Side-chain swaps in a minibinder against sarcosine oxidase subunit gamma

The starting design was a 68-residue minibinder that rested its first and third helices and its N-terminal loop against a helix and adjoining loops of sarcosine oxidase subunit gamma from Candidatus Pelagibacterales. All structures and outcomes described here are computed predictions, and none was checked by experiment.

Target sequence: MLNYNSPLVKENSYSELSMKVINPIMKLIIRGKKREFLSGVGKAINMILPTESCTSSTSNDTTALWLSPDEWMILSNNVIDKNTNSYEQENHLINNISKINLGAVVDVTDQYVLINIEGKKIFDLLSTGCPFNFNDFRNKKGGVIQSLMAKIDIIVHHKEINNVNLLVRRSFSEHLYSFLSDAASRI

Starting binder sequence: QPPGSQLVSPEQFVRAARTYAQGDEELSEERLAAMLERARERGNGQVTLAEFFEIDAEAADEVDRARQ

Modelled complex:
Amino acid sequence: MLNYNSPLVKENSYSELSMKVINPIMKLIIRGKKREFLSGVGKAINMILPTESCTSSTSNDTTALWLSPDEWMILSNNVIDKNTNSYEQENHLINNISKINLGAVVDVTDQYVLINIEGKKIFDLLSTGCPFNFNDFRNKKGGVIQSLMAKIDIIVHHKEINNVNLLVRRSFSEHLYSFLSDAASRI
Amino acid sequence: QPPGSQLVSPEQFVRAARTYAQGDEELSEERLAAMLERARERGNGQVTLAEFFEIDAEAADEVDRARQ
């Protein structure tokens, strides 16, 4: 039985690392290929989608992560509030893309948990359970990869120096966080 | 800040323009060239996001008309 609130209220600090579960933010998966799709998304979220593999784009309100040639995750930069304009962007995307059959918009807010990790030892920590080679990635602000951490699927977003967000399916988030906490205590 | 008012860097413009121009190989190069020329006409390589979307649409229309 999962305790739905436990992974959302976790925070730990170490001498060169801190990590915490981020309060829920809007998370959307969008899919599409055509030029008109790219333009429609761009107008709806006020940015140019990242078009190079493993990159991201961030505006004041929104981050877009490249997942594949026809798939992105859109993240709100603000915590969800029923009275906020977070759903305004989702509605703009639906109107610009989904309603005119240019692509798909799927709300995955409740399916993923966002774990923030800060500090100089982030990639030492991740290397304890992730097979990905971080040598180049650690220098690429805005980089995005999809890999495994302790056999759990993760999306890694390199926000800026010494700052990484992990996206993980909610059902695995408590296990992943426990793994990360144990590993962080040993490095 | 009004929607679309942010500046698009020359590097970001070129990368995005190449992706937006993709498609038929012959038309992709023509569309890219049209986008780059229009960006130069609007300034010294600095356009707003709104201008980028306008340039994309105009370049696409120009190439379509040339096919007619």

Binder residues Val8, Ala16, Leu49 and Phe52 gathered around the target's Ile48, while the binder's Tyr20 and Phe53 lay along the target helix. Salt bridges joined binder Arg15 to target Glu52 and binder Asp56 to target Arg35, and the binder's Gly4 and Gln6 hydrogen-bonded to target Asn46. Each mutant carried swaps in the binder and was compared with the template, the best design up to that point.

The first mutant combined Y20F and F53Y, and its predicted binding was stronger. In the binder's first helix, Phe20 gave up the tyrosine's hydrogen bond to the backbone of target Leu38 but still lay against Arg35, Leu38 and Ser39. In the third helix, Tyr53 kept contact with target Gly42 and Lys43, reached Ser39 and hydrogen-bonded to the backbone of Met47. A hydroxyl may have been more useful at position 53 than at 20, though neither swap was tried alone. Both entered the template.

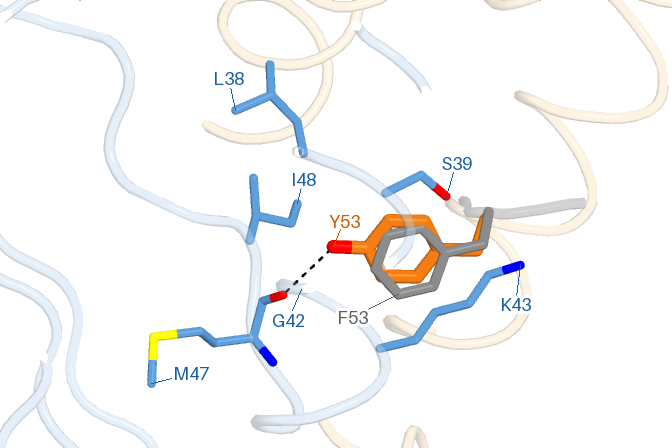
F53Y beside target Ser39, Gly42, Lys43 and Met47, with the old side chain gray, the new one orange and target residues blue. Each close-up shows one of several predicted models, with close polar atoms joined by dashes; the text follows the consensus of the predictions, so the two can differ.

Q12L with G23P was predicted to diminish binding greatly. Neither Leu12, in the first helix, nor Pro23, in the following loop, held a lasting contact. The binder shifted, its N-terminus finding new partners while target Ile48 lost Val8 and target Glu52 lost its salt bridge to Arg15. Replacing flexible glycine with rigid proline may have distorted the loop.

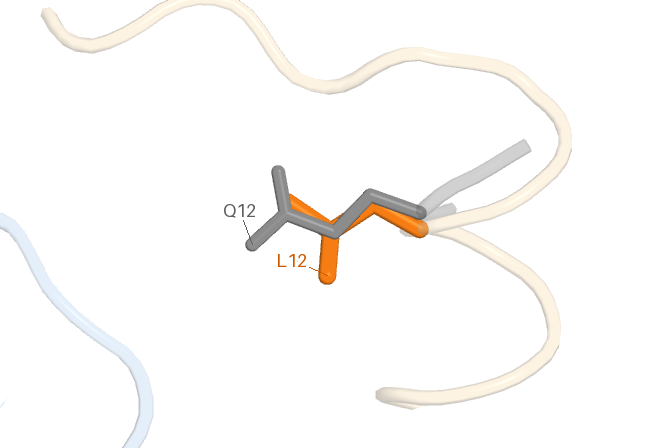
Q12L, with the old binder overlaid on the new pose and no target residue near enough to draw.

Pairing Q12L with E41R left predicted binding essentially unchanged, and the template stayed. Leu12 now nestled against target Ile48, which the glutamine had only grazed, while position 41 in the binder's second helix remained off the interface. The leucine could evidently be accommodated, casting suspicion on the proline in the previous mutant.

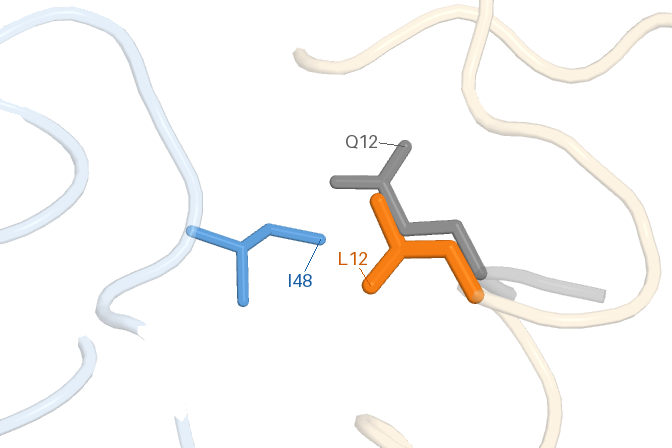
Q12L next to target Ile48.

Q12L together with R31K was computed to be favorable, and both swaps were kept. Leu12 again met target Ile48, a natural hydrophobic pairing. Lys31, in the binder's second helix, still put a positive charge near target Arg35, as the arginine had. Since Leu12 had brought no net gain alongside E41R, the contacts did not fully explain the improvement.

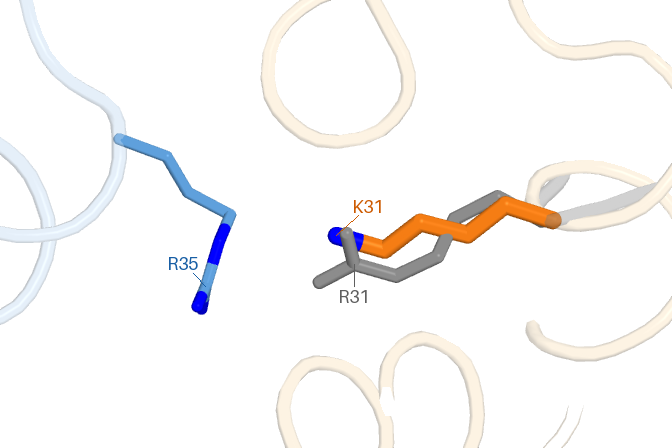
R31K near target Arg35.

Predicted binding was weaker with F20L and D56E. Binder Leu20 touched the same target residues as the phenylalanine, and Glu56 in the third helix preserved the salt bridge to target Arg35. The contacts offered no clear cause, although leucine may have covered the helix less well than a flat ring, or the longer acid may have fitted less comfortably.

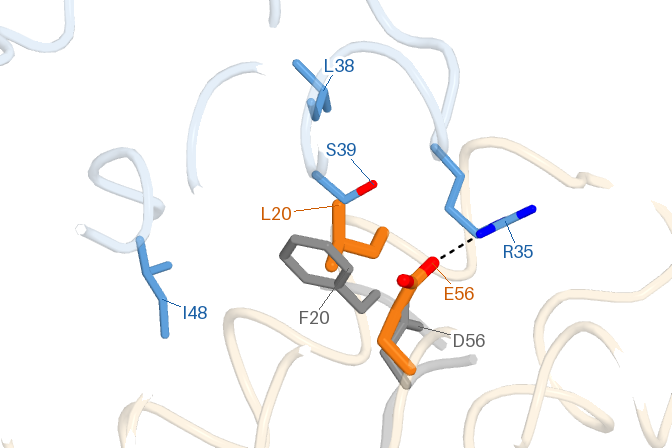
F20L and D56E with target Arg35, Leu38, Ser39 and Ile48.

The swaps F52V and Y53D were computed to be highly unfavorable. The binder moved: Val52 met target Ser39 instead of Ile48, and Asp53 bridged to target Arg35 and Lys43 and hydrogen-bonded to Ser39. Binder Ala16 also left Ile48, and the hydrogen bond from position 53 to the target's Met47 backbone disappeared. Exposed charge pairs apparently could not replace the surface that the aromatic rings had buried.

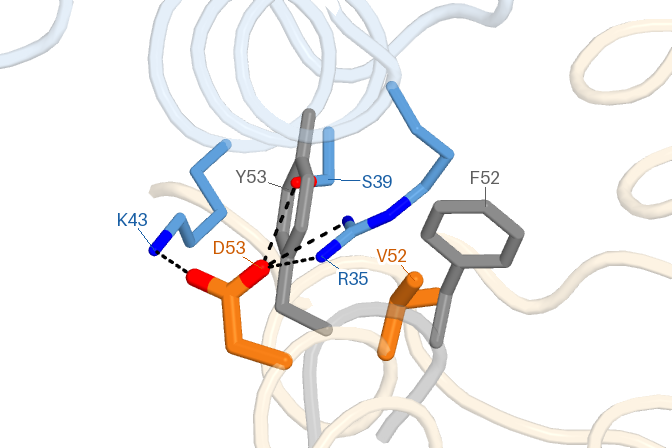
F52V and Y53D with target Arg35, Ser39 and Lys43, the old binder overlaid on the new pose.

P3H and E51G were predicted to boost binding, and this mutant became the template. In the N-terminal loop, Pro3 had only brushed target Asn46, whereas His3 rested against it and hydrogen-bonded to the backbone of target Lys43, using a donor that proline lacks. Position 51 in the binder's third helix had no stable contact before or after. Elsewhere, binder Gln6 gained a hydrogen bond to target Ser59, Gln22 gained one to the backbone of target Lys33, and Glu25 formed a salt bridge with target Arg35, from which binder Lys31 withdrew. Binder Thr19 lost a hydrogen bond to target Thr51. With changes so widespread, neither swap could be credited alone.

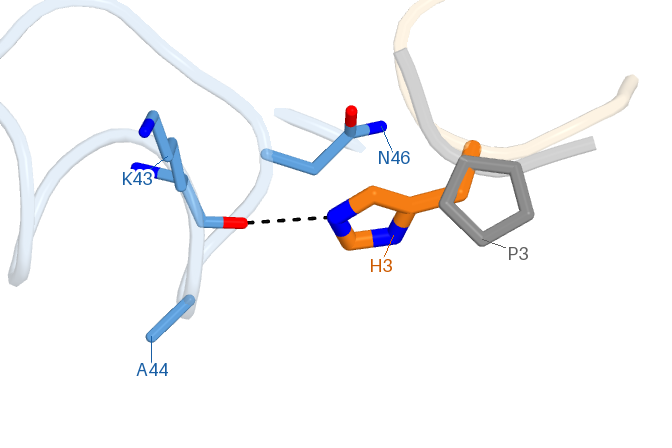
P3H beside target Lys43, Ala44 and Asn46.

With A59P and A60F, predicted binding was far weaker. In the binder's third helix, Ala60 had sat against target Arg35 and Ala59 had just skimmed it, but neither replacement maintained any contact. Proline cannot donate a helical backbone hydrogen bond, and phenylalanine may have been too large for the space.

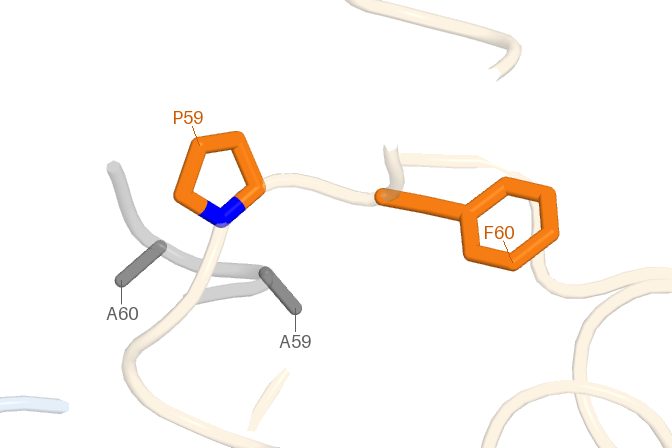
A59P and A60F, with the old binder overlaid on the new pose and no target residue near enough to draw.

A21L plus A60P was computed to be very unfavorable, and no reliable placement of the binder emerged. Both alanines had bordered target Arg35, Ala21 only loosely from the first helix. Added bulk there or a proline in the third helix could have been responsible, but there were no dependable contacts to judge by.

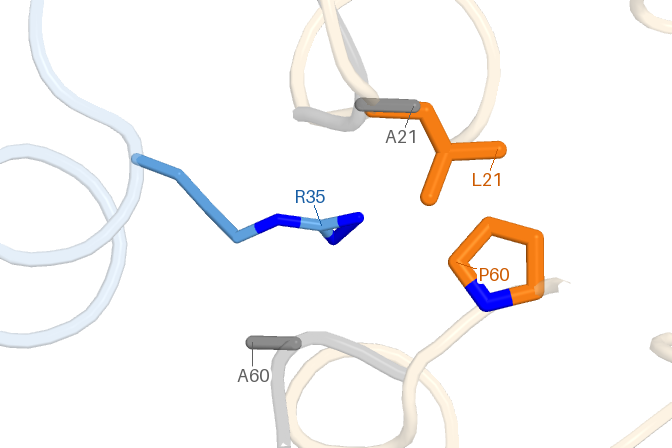
A21L and A60P near target Arg35.

Combining F20Y with A60G was predicted to diminish binding. The restored Tyr20 stayed on target Leu38 and Ser39 and hydrogen-bonded to the backbone of the target's Leu49, but left Arg35. Gly60, lacking alanine's methyl group, scarcely reached that arginine, and binder Asp64 came near the like charge of target Glu36. Although binder Asp56 moved against Arg35, the losses around it plausibly outweighed the new hydrogen bond.

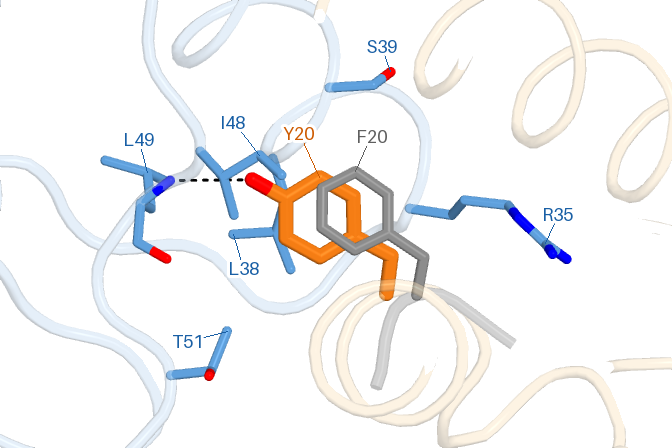
F20Y among target Arg35, Leu38, Ser39, Leu49 and Thr51.

H3Y and L49V made no appreciable difference to predicted binding, so the template was retained. Binder Tyr3 stayed against target Asn46 without the histidine's hydrogen bond to Lys43. In the third helix, the shorter Val49 touched target Met47 and Ile48 but no longer Asn46. Binder Gln6 lost its hydrogen bonds, and Tyr53 reached target Ile48 as Leu12 left it. The contacts did not reveal why these losses cost so little.

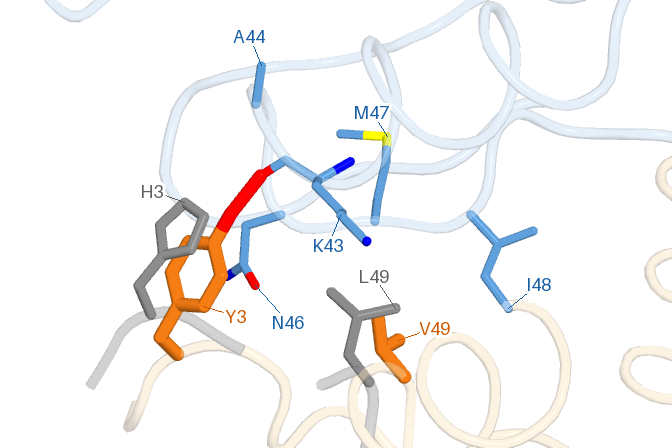
H3Y and L49V with target Lys43, Asn46, Met47 and Ile48.

For F20L with A60G, predicted binding was weaker. Binder Leu20 held only target Leu38, letting go of Arg35 and Ser39, and Gly60 again hardly touched Arg35. Both side chains had shrunk, probably leaving the target helix less well covered.

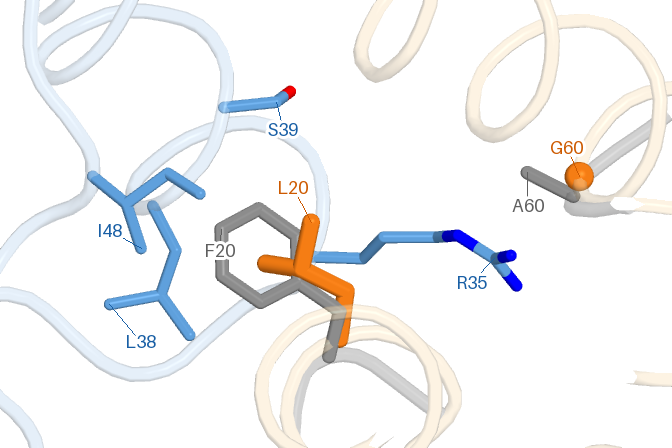
F20L and A60G with target Arg35, Leu38 and Ser39.

L49V and D56Y were predicted to diminish binding sharply. This time binder Val49 kept target Asn46 and Met47 but lost Ile48, while Tyr56 leaned on target Arg35 with no charge to pair with it. Binder His3 detached, and Gln6 lost its bond to the target's Asn46 backbone. A new salt bridge from binder Asp64 to Arg35 and a hydrogen bond from binder Arg15 to target Thr51 evidently did not compensate.

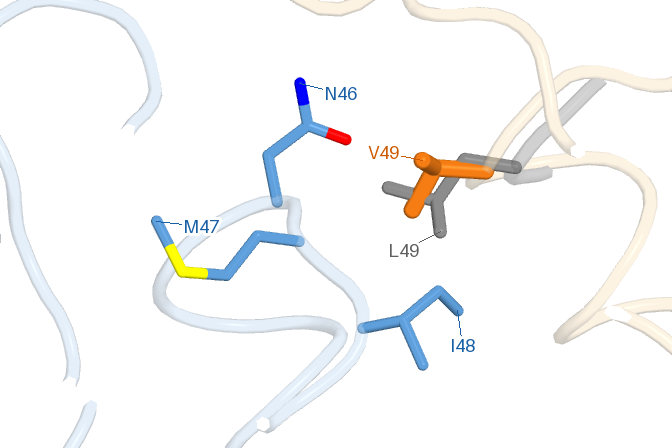
L49V beside target Asn46, Met47 and Ile48.

The pair F52R and A59L was computed to be strongly unfavorable, leaving the binder's position uncertain. Binder Phe52 had lain against target Ile48, and Ala59 at the fringe of target Arg35. Putting a charge into the hydrophobic cluster was a likely cause, though the leucine could not be excluded.

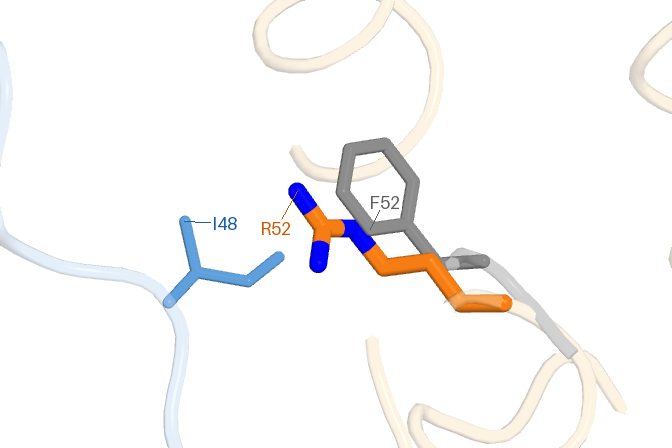
F52R near target Ile48, with the mutant overlaid on the earlier design's pose.

When F20L accompanied L49V, predicted binding was much weaker. Binder Leu20 retained only target Leu38, Val49 lost target Ile48, and the contacts of His3 and the bond from Gln6 to target Asn46 vanished. Every Val49 mutant had lost that Gln6 bond, suggesting that the binder's Leu49 helped seat the N-terminal loop, although the overall cost varied with the accompanying swap.

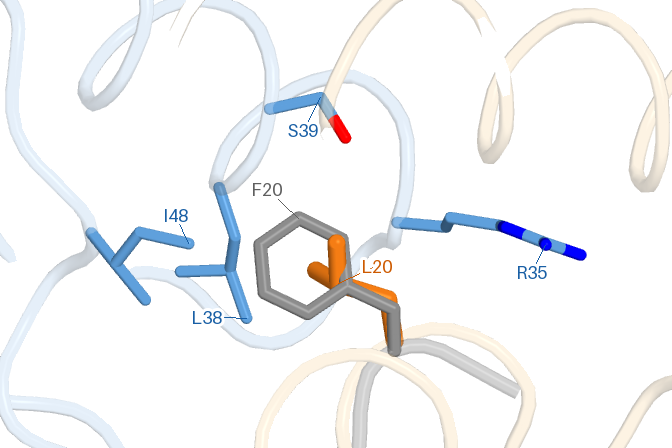
F20L with target Arg35, Leu38, Ser39 and Ile48.

L12W with Q22F was predicted to diminish binding severely, and no trustworthy complex was obtained. Tryptophan may have overfilled the place of binder Leu12 beside target Ile48, while phenylalanine could not reproduce the polar side chain of Gln22, the loop residue that had bonded to the target's Lys33 backbone. Their effects could not be separated.

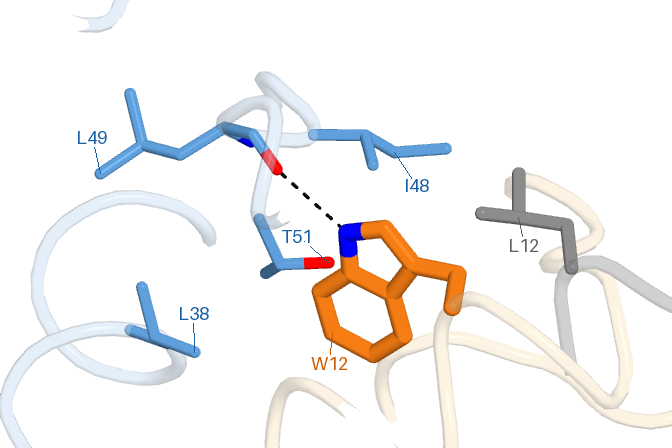
L12W among target Leu38, Ile48, Leu49 and Thr51.

The best design overall therefore carried P3H, Q12L, Y20F, R31K, E51G and F53Y. Its predicted binding was far stronger than that of the starting design, and its interface was modelled with confidence.

Final binder sequence: QPHGSQLVSPELFVRAARTFAQGDEELSEEKLAAMLERARERGNGQVTLAGFYEIDAEAADEVDRARQ

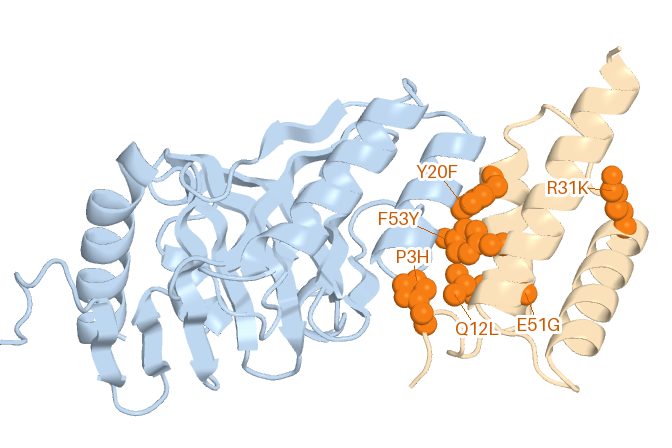
The final complex, with the target pale blue, the binder pale orange and side chains that differ from the start as orange spheres.

The predictions favored a close-fitting hydrophobic cluster around target Ile48, built from binder Val8, Leu12, Ala16, Leu49 and Phe52. Along the target helix they favored aromatic rings, with Phe20 over Arg35, Leu38 and Ser39, and Tyr53 over Gly42 and Lys43, its hydroxyl available to the Met47 backbone. Target Arg35 was best served by acidic binder residues at 25 and 56 and a small alanine at 60. At the rim, the preferred design used His3, Gly4, Gln6 and Gln22 for hydrogen bonds, largely to the target backbone, and Arg15 to pair with target Glu52.

Because swaps came in pairs, the warnings were inferences. The predictions argued against shrinking the binder's side chains at 20, 52 or 60 and, less consistently, at 49, and against charges at 52 or 53. They also disfavored bulky rings at 12, 22, 56 or 60, and proline at 23 or within the third helix.